The target is a GNAT family N-acetyltransferase from Bacillales.

Target sequence: MMVTFKVLISEDAEELLRLQHQLDQESKFMLMEPDERQSSLNQVREMIESFASADTSILIGAEVDSHLIGFMSVRGGSVRRNRHSAYIVIGILRQYQSQGIGTGLFKELDAWARNTEIVRLELTVMTHNELAMSLYIKNGFEIEGTKRKSLLIDGQWVDEYYMSKILIKENRIENQI

Starting minibinder: MDEEFEILFEAVKNGDKDEFLDRAERYGIDPEEAYRDFLDLFAIYWFGKMSRLPREARRLYRRYRRRR

Predicted complex (target, then binder):
Amino acid sequence: MMVTFKVLISEDAEELLRLQHQLDQESKFMLMEPDERQSSLNQVREMIESFASADTSILIGAEVDSHLIGFMSVRGGSVRRNRHSAYIVIGILRQYQSQGIGTGLFKELDAWARNTEIVRLELTVMTHNELAMSLYIKNGFEIEGTKRKSLLIDGQWVDEYYMSKILIKENRIENQI
Amino acid sequence: MDEEFEILFEAVKNGDKDEFLDRAERYGIDPEEAYRDFLDLFAIYWFGKMSRLPREARRLYRRYRRRR
């Protein structure tokens, strides 16, 4: 089994939509999740193109046999004061978890980010999501805070962590402040 | 509750770009700039986990209410 990584393009919209629907089914600890993901195929295509048109955003896919089995969404800020920060969302089908794919996606991200102005990556994660936490810590993320009772799932309050990773930029010693 | 913001976001979710641009213009905001910002919100919505969406949407609500 060979996993390949690629930057998604608008032609990947159907695969991305199918992947996301499958990810939604696998995360069935919340009820009405499918109702919140309303989108047309054309809107998914436009969204994918918006990643390509921004120099601080990227949408990376992981493929097996020409099918998407995971993704990483990276969105940089839209204004001058926050363009150096990017928010990450990652999803990998359960069948393919714990096989190094998440680390592979982070390696692709790190390689791309080296050529950008991004110095900070950030995400949120449920505090009991041990697999995701392990992946993020292994890839250099640190907890910056707790979003207390940010979710109500099956009648129980759930906390989330704010996590971040600060990228070390080799060049341009212009920013020591 | 801001009905205008919800109408704009529903238009983005449904892929109704022409309706989005027309309504944004009628609401007195830059249609192209708003469309780019709402595509960002759409990406948050589309990729986001349940835990993130209401908060991020609320932050964008505040941003656009003040621009009017």
């Amino acid at each position: 089994m060979m996993v390949t990584f690629k930057v998604l393009i608008s032609e990947d919209a159907e695969e991305l939509l199918r992947l996301q629907h499958q990810l939604d089914q696998e995360s069935k600890f919340m009820l009405m999740e499918p109702d919140e993901r309303q989108s047309s195929l054309n809107q998914v295509r436009e969204m994918i193109e918006s990643f390509a048109s921004a120099d601080t955003s990227i949408l990376i896919g992981a493929e097996v046999d020409s099918h998407l089995i995971g993704f990483m969404s990276v969105r940089g800020g839209s204004v001058r004061r926050n363009r150096h920060s990017a928010y990450i969302v990652i999803g990998i089908l359960r069948q393919y978890q714990s096989q190094g794919i998440g680390t592979g996606l982070f390696k692709e991200l790190d390689a791309w980010a080296r050529n950008t102005e991004i110095v900070r990556l950030e995400l949120t994660v449920m505090t009991h999501n041990e697999l995701a936490m392990s992946l993020y810590i292994k890839n250099g993320f640190e907890i910056e805070g707790t979003k207390r009772k940010s979710l109500l799932i099956d009648g129980q309050w759930v906390d989330e962590y704010y996590m971040s990773k600060i990228l070390i930029k080799e060049n341009r010693i212009e920013n020591q402040i | 509750m801001d009905e205008e913001f919800e109408i704009l976001f529903e238009a983005v979710k449904n892929g109704d770009k022409d309706e989005f641009l027309d309504r944004a213009e009628r609401y007195g905001i830059d249609p192209e700039e708003a469309y780019r910002d709402f595509l960002d919100l759409f990406a948050i919505y589309w990729f986001g986990k349940m835990s993130r969406l209401p908060r991020e949407a609320r932050r964008l609500y505040r941003r656009y209410r003040r621009r009017r």

All structures and binding outcomes here are predictions, with no experimental measurements behind them.

The first candidate, A43E+Y45A+R52H, left computed binding about where it started and was not kept. Binder E43 formed a salt bridge with target R75, while binder D40 lost its own bridge to that arginine. H52 added a hydrogen bond to target T124, but A45 gave up the tyrosine's bonds to the backbone of target E36 and Q38. Gains and losses may have cancelled.

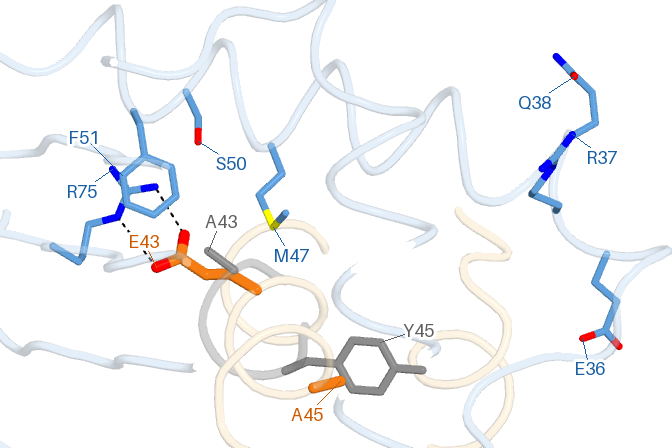
A43E and Y45A near target E36, Q38, M47, F51 and R75, with old side chains gray, new ones orange and target residues blue. Here and below, any dashes link polar atoms that lie close in one sampled model; the text goes by what most predictions agree on, which may be fewer bonds.

K17F+L39H was predicted to bind worse than the starting design. Binder K17 had only grazed target E46, and binder L39 had lain at the edge of target Q43 and S50. The candidate could not be placed reliably on the target, so there were no new contacts to explain the decline.

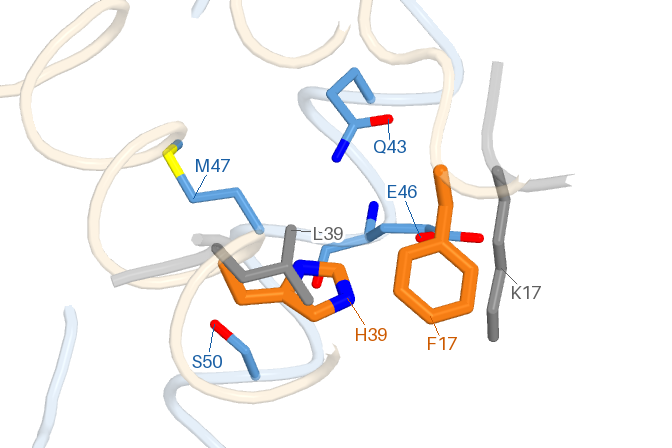
K17F and L39H laid onto the earlier design's pose, near target Q43, E46, M47 and S50.

With W46F, computed binding went up, making this the best design so far. The tryptophan, in the binder's third helix, had nestled among target L16, L17, Q20, R37, V44 and M47. Phenylalanine kept most of that company and the backbone hydrogen bond to R37, trading a hydrogen bond to target S39 for simple contact. Binder E10, V12 and Y35 also gained contacts with target Q38 or Q43. The smaller ring may have fitted this largely hydrophobic pocket more comfortably.

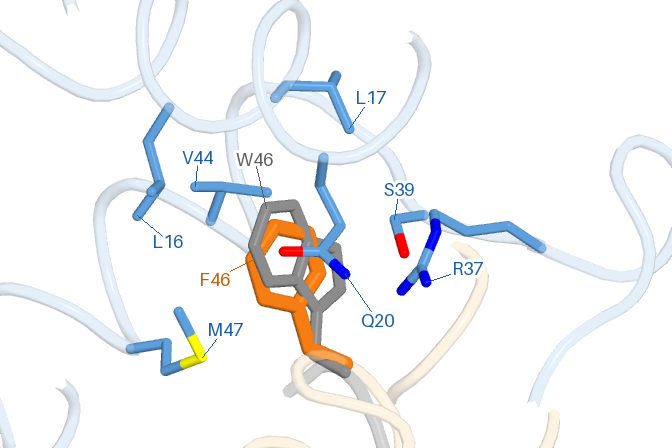
W46F among target L16, L17, Q20, R37, S39, V44 and M47.

The calculation strongly disfavored F42D+F46L, which yielded no trustworthy binding arrangement. Binder F42 had rested against target S39, Q43 and M47, beside the pocket holding F46. Burying an aspartate is costly, and leucine fills less space than phenylalanine, so either replacement could have undermined this patch.

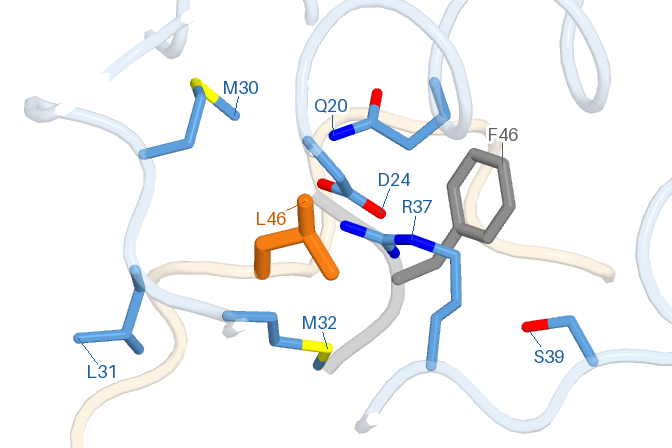
F46L laid onto the earlier design's pose, near target Q20, M30, L31, R37 and S39.

E10Q+F42M was predicted to bind worse. Binder Q10 lost the glutamate's hydrogen bond to target Q38, and M42 kept target Q43 but no longer reached S39 or M47. Binder N14 and Y45 also let go of Q38. A flexible methionine may have covered this surface less well than a flat ring, though its effect was not separated from that of E10Q.

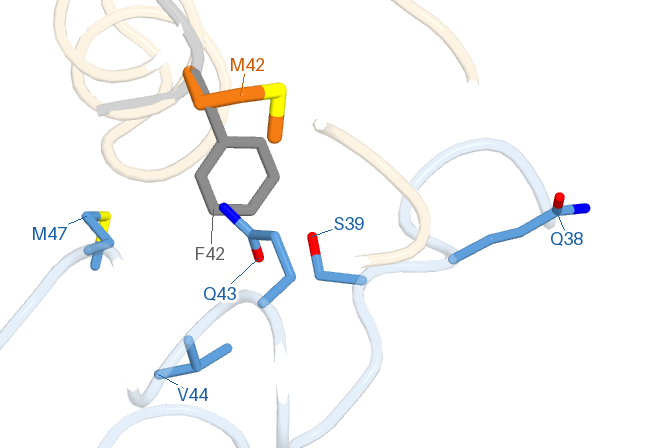
F42M near target Q38, S39, Q43, V44 and M47.

V12A+K49A+M50E was favored by the calculation and became the best design so far. Binder A12 lost the valine's contact with target Q43. In the fourth helix, K49 had lain against target Y87 and V89 and hydrogen-bonded to the backbone of T124, whereas alanine only brushed the first two. E50 lost the methionine's contact with target L31. These losses did not explain the improvement, and no single replacement could be credited.

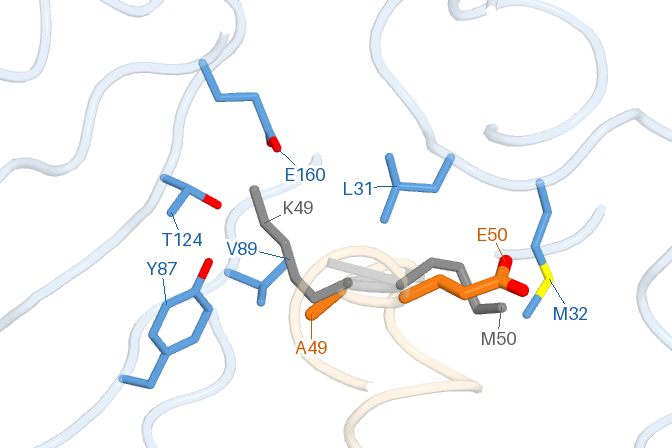
K49A and M50E near target L31, M32, Y87, V89, T124 and E160.

Y45S made no real difference to computed binding and was not carried forward. In this design, binder Y45 had no consistent partner on the target, and serine came only just within reach of target R37. The ring apparently had little to lose at this stage.

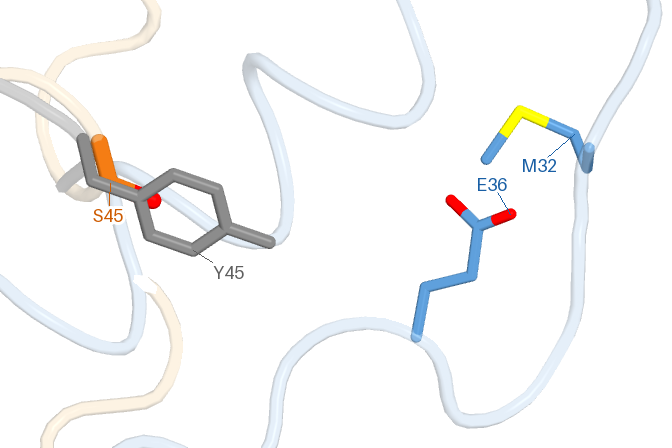
Y45S beside target M32 and E36.

Computed binding went down with E50D. Binder E50 had made no lasting contact, while the shorter aspartate settled against target L31, and binder D40 and A43 gained contact with target R75. The added contacts did not account for the result. Aspartate is generally less comfortable in a helix than glutamate, which may have mattered more.

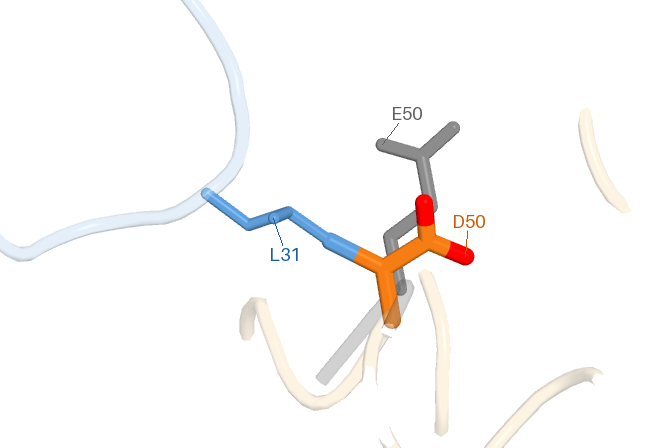
E50D beside target L31.

A12Y+D40N+R67A was predicted to bind much worse. Binder Y12 gained a backbone hydrogen bond to target Q43, and position 67 stayed clear of the target. The clearest loss was at binder position 40, where neutral asparagine reduced the salt bridge with target R75 to a hydrogen bond. Giving up that charge pairing plausibly contributed, though the tyrosine may also have been costly.

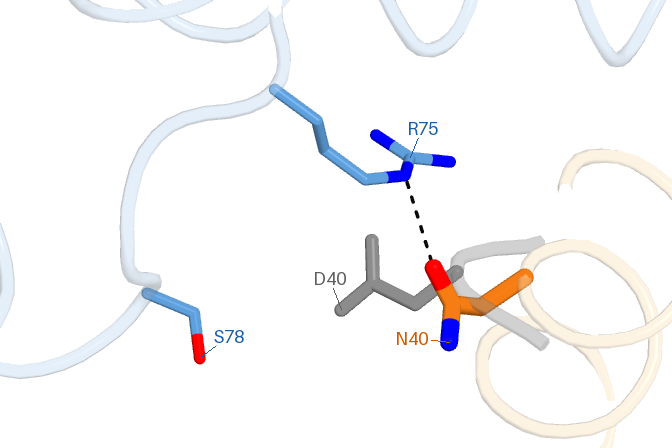
D40N near target R75 and S78.

L39I+R55E was predicted to bind better and took over as the best design so far. Binder L39 had leaned on target E46, and isoleucine, which branches closer to the backbone, reached target M47 as well. Binder A49 also gained contact with target Y87. Position 55 stayed off the interface with either charge. Snugger hydrophobic packing was a plausible reason, but an indirect effect of R55E could not be excluded.

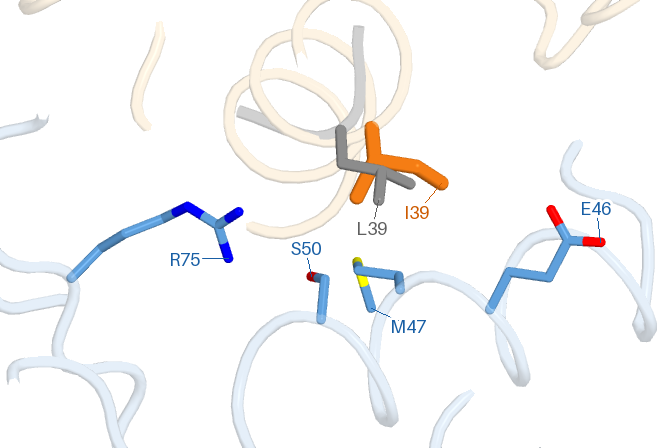
L39I near target E46, M47, S50 and R75.

Computed binding fell sharply with F46R+F47L, and no dependable pose emerged. Binder F47 had occupied a mostly hydrophobic hollow formed by target L16, M47, F51, L59, F71, S73 and V89, next to the F46 pocket. Putting a charge in one site and a smaller side chain in the other probably disrupted the core of the interface.

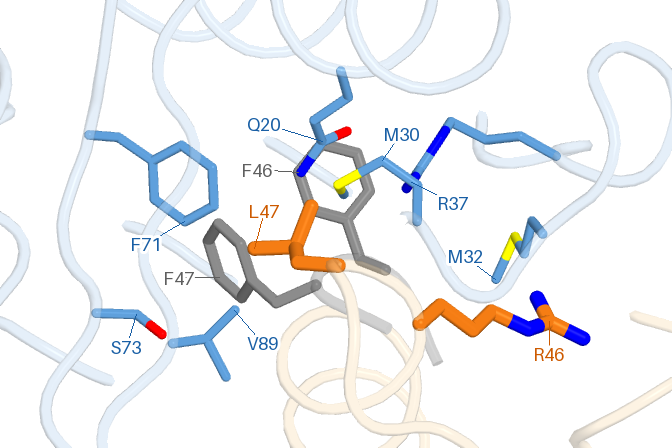
F46R and F47L near target Q20, M30, R37, F71, S73 and V89.

D40N+A43M+I44F was heavily disfavored by the calculation. Binder N40 still touched target R75 but without the salt bridge. M43 kept the alanine's contacts with target M47 and F51 and extended to R75, while F44 reached R75 and Y87, which isoleucine had not. Meanwhile binder F42 lost target S39 and V44, and binder F38 lost target Q43. The added bulk may have nudged the helix out of its seat.

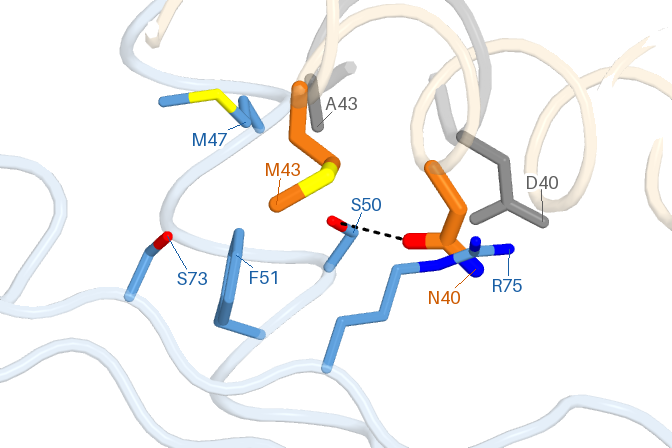
A43M and D40N near target M47, S50, F51, S73 and R75.

For L21F+I44F, computed binding went down. Binder position 21, in the second helix, remained away from the target. F44 again lay against target R75 and Y87, and again binder F38 lost target Q43 and F42 lost target V44. The repeated pattern suggested that a ring at position 44 made its contacts at the expense of others, although L21F could have affected the binder's own fold.

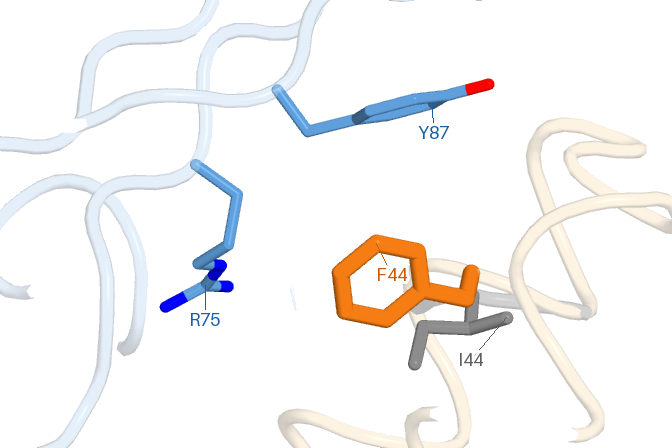
I44F beside target R75 and Y87.

The calculation disfavored I7R+A12Y+A43M by a wide margin. Binder position 7 touched the target neither before nor after, while Y12 engaged target Q43 and M43 extended to target R75. Elsewhere, binder K17 lost its salt bridge to target E46, I39 lost contact with the same glutamate, and F38 left Q43. Larger side chains at two former alanines may have shifted the binder away from that target helix.

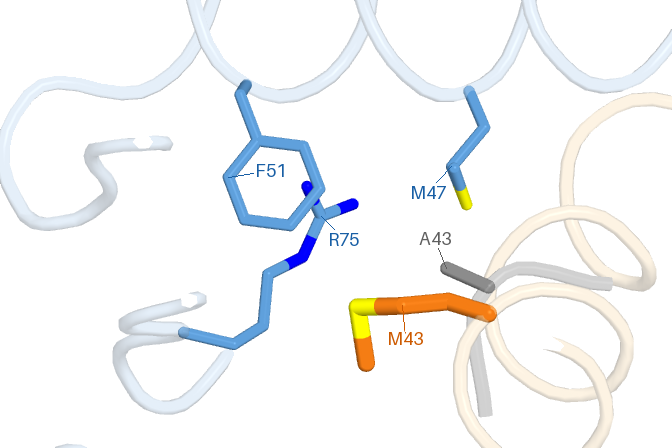
A43M near target M47, F51 and R75.

D40N+A43M+R67A was predicted to bind worse. This time binder N40 had no lasting contact with the target, M43 once more reached target R75, and position 67 remained uninvolved. Binder A49 also slipped off target Y87. Methionine against the arginine seemed a poor substitute for the lost salt bridge.

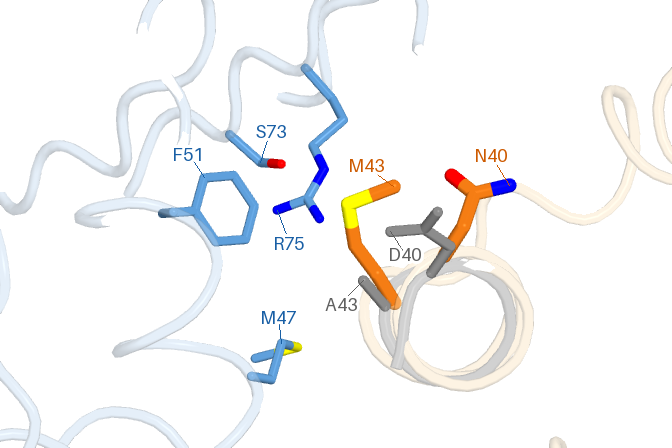
A43M and D40N near target M47, F51, S73 and R75.

Y45S, tried again on the current best design, lowered computed binding. Binder Y45 now rested on target M32, which serine could only skim. Binder F38, F46 and A49 also lost their respective contacts with target Q43, S39 and Y87. A replacement that had been neutral earlier probably became costly because the ring had since found a partner.

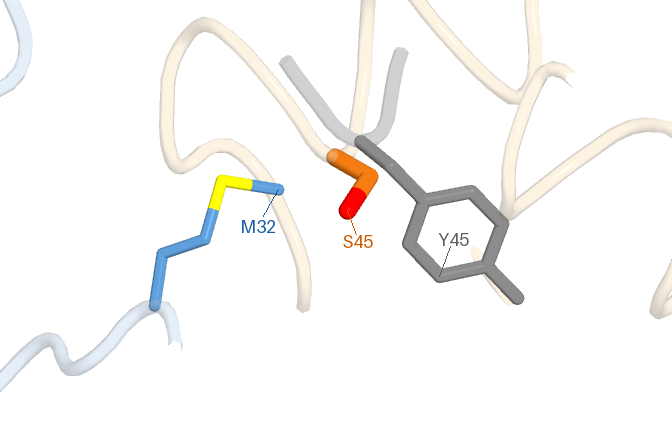
Y45S beside target M32.

K13E+D40N+I44F brought a large drop in computed binding. Binder position 13 exchanged faint contact with target M32 and E36 for faint contact with Q43. N40 held target R75 by a hydrogen bond instead of a salt bridge, and F44 pressed against the same arginine. Binder F38 lost target Q43, E50 lost target L31, and S51 lost its hydrogen bond to target T124. Less charge and more bulk around R75 may again have unsettled the fit.

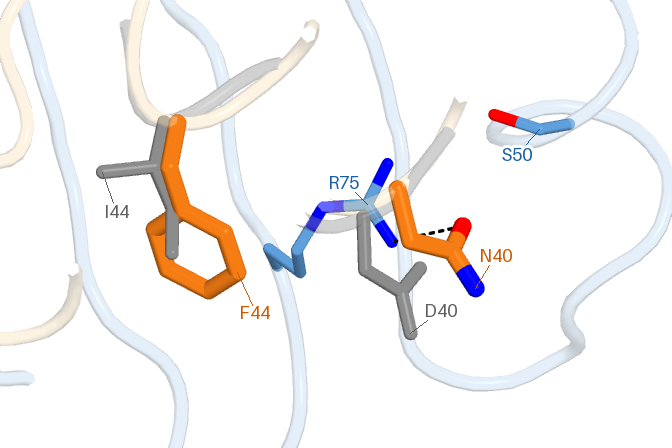
D40N and I44F near target S50 and R75.

The best design overall carried V12A+L39I+W46F+K49A+M50E+R55E. It had a confidently modelled interface and was predicted to bind far better than the starting design.

Final sequence: MDEEFEILFEAAKNGDKDEFLDRAERYGIDPEEAYRDFIDLFAIYFFGAESRLPEEARRLYRRYRRRR

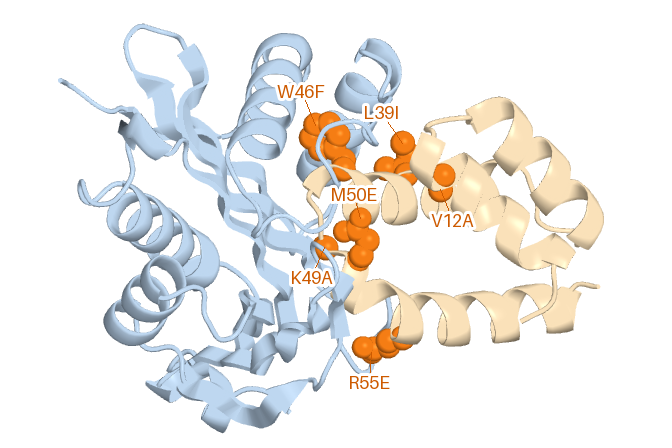
The final complex, with the target pale blue, the binder pale orange and side chains that differ from the start as orange spheres.

The predictions favored a binder whose third helix presented a cluster of phenylalanines. Binder F46 filled the pocket around target L16, L17, V44 and M47, where it was preferred to tryptophan. F47 sat among target F51, L59, F71 and V89, and F42 covered target S39, Q43, V44 and M47. Every candidate that put a non-aromatic residue at one of these positions was disfavored, though always alongside another replacement.

Around that core, the favored design had a branched hydrophobic I39 against target E46 and M47, a small A43 against M47 and F51, and an aromatic Y45 on target M32. Binder D40 paired its negative charge with target R75, while K17 and Y35 supplied a salt bridge and a hydrogen bond to target E46. In the fourth helix, A49 and R52 met target Y87, S51 hydrogen-bonded to target T124, K147 and E160, and glutamate was preferred to aspartate at position 50.

The calculation argued against charges in the aromatic cluster, neutralizing binder D40, and bulky side chains at binder positions 12, 43 and 44, although these warnings all came from combined replacements. Extra contacts alone were a poor guide, since several candidates gained them and were still predicted to bind worse.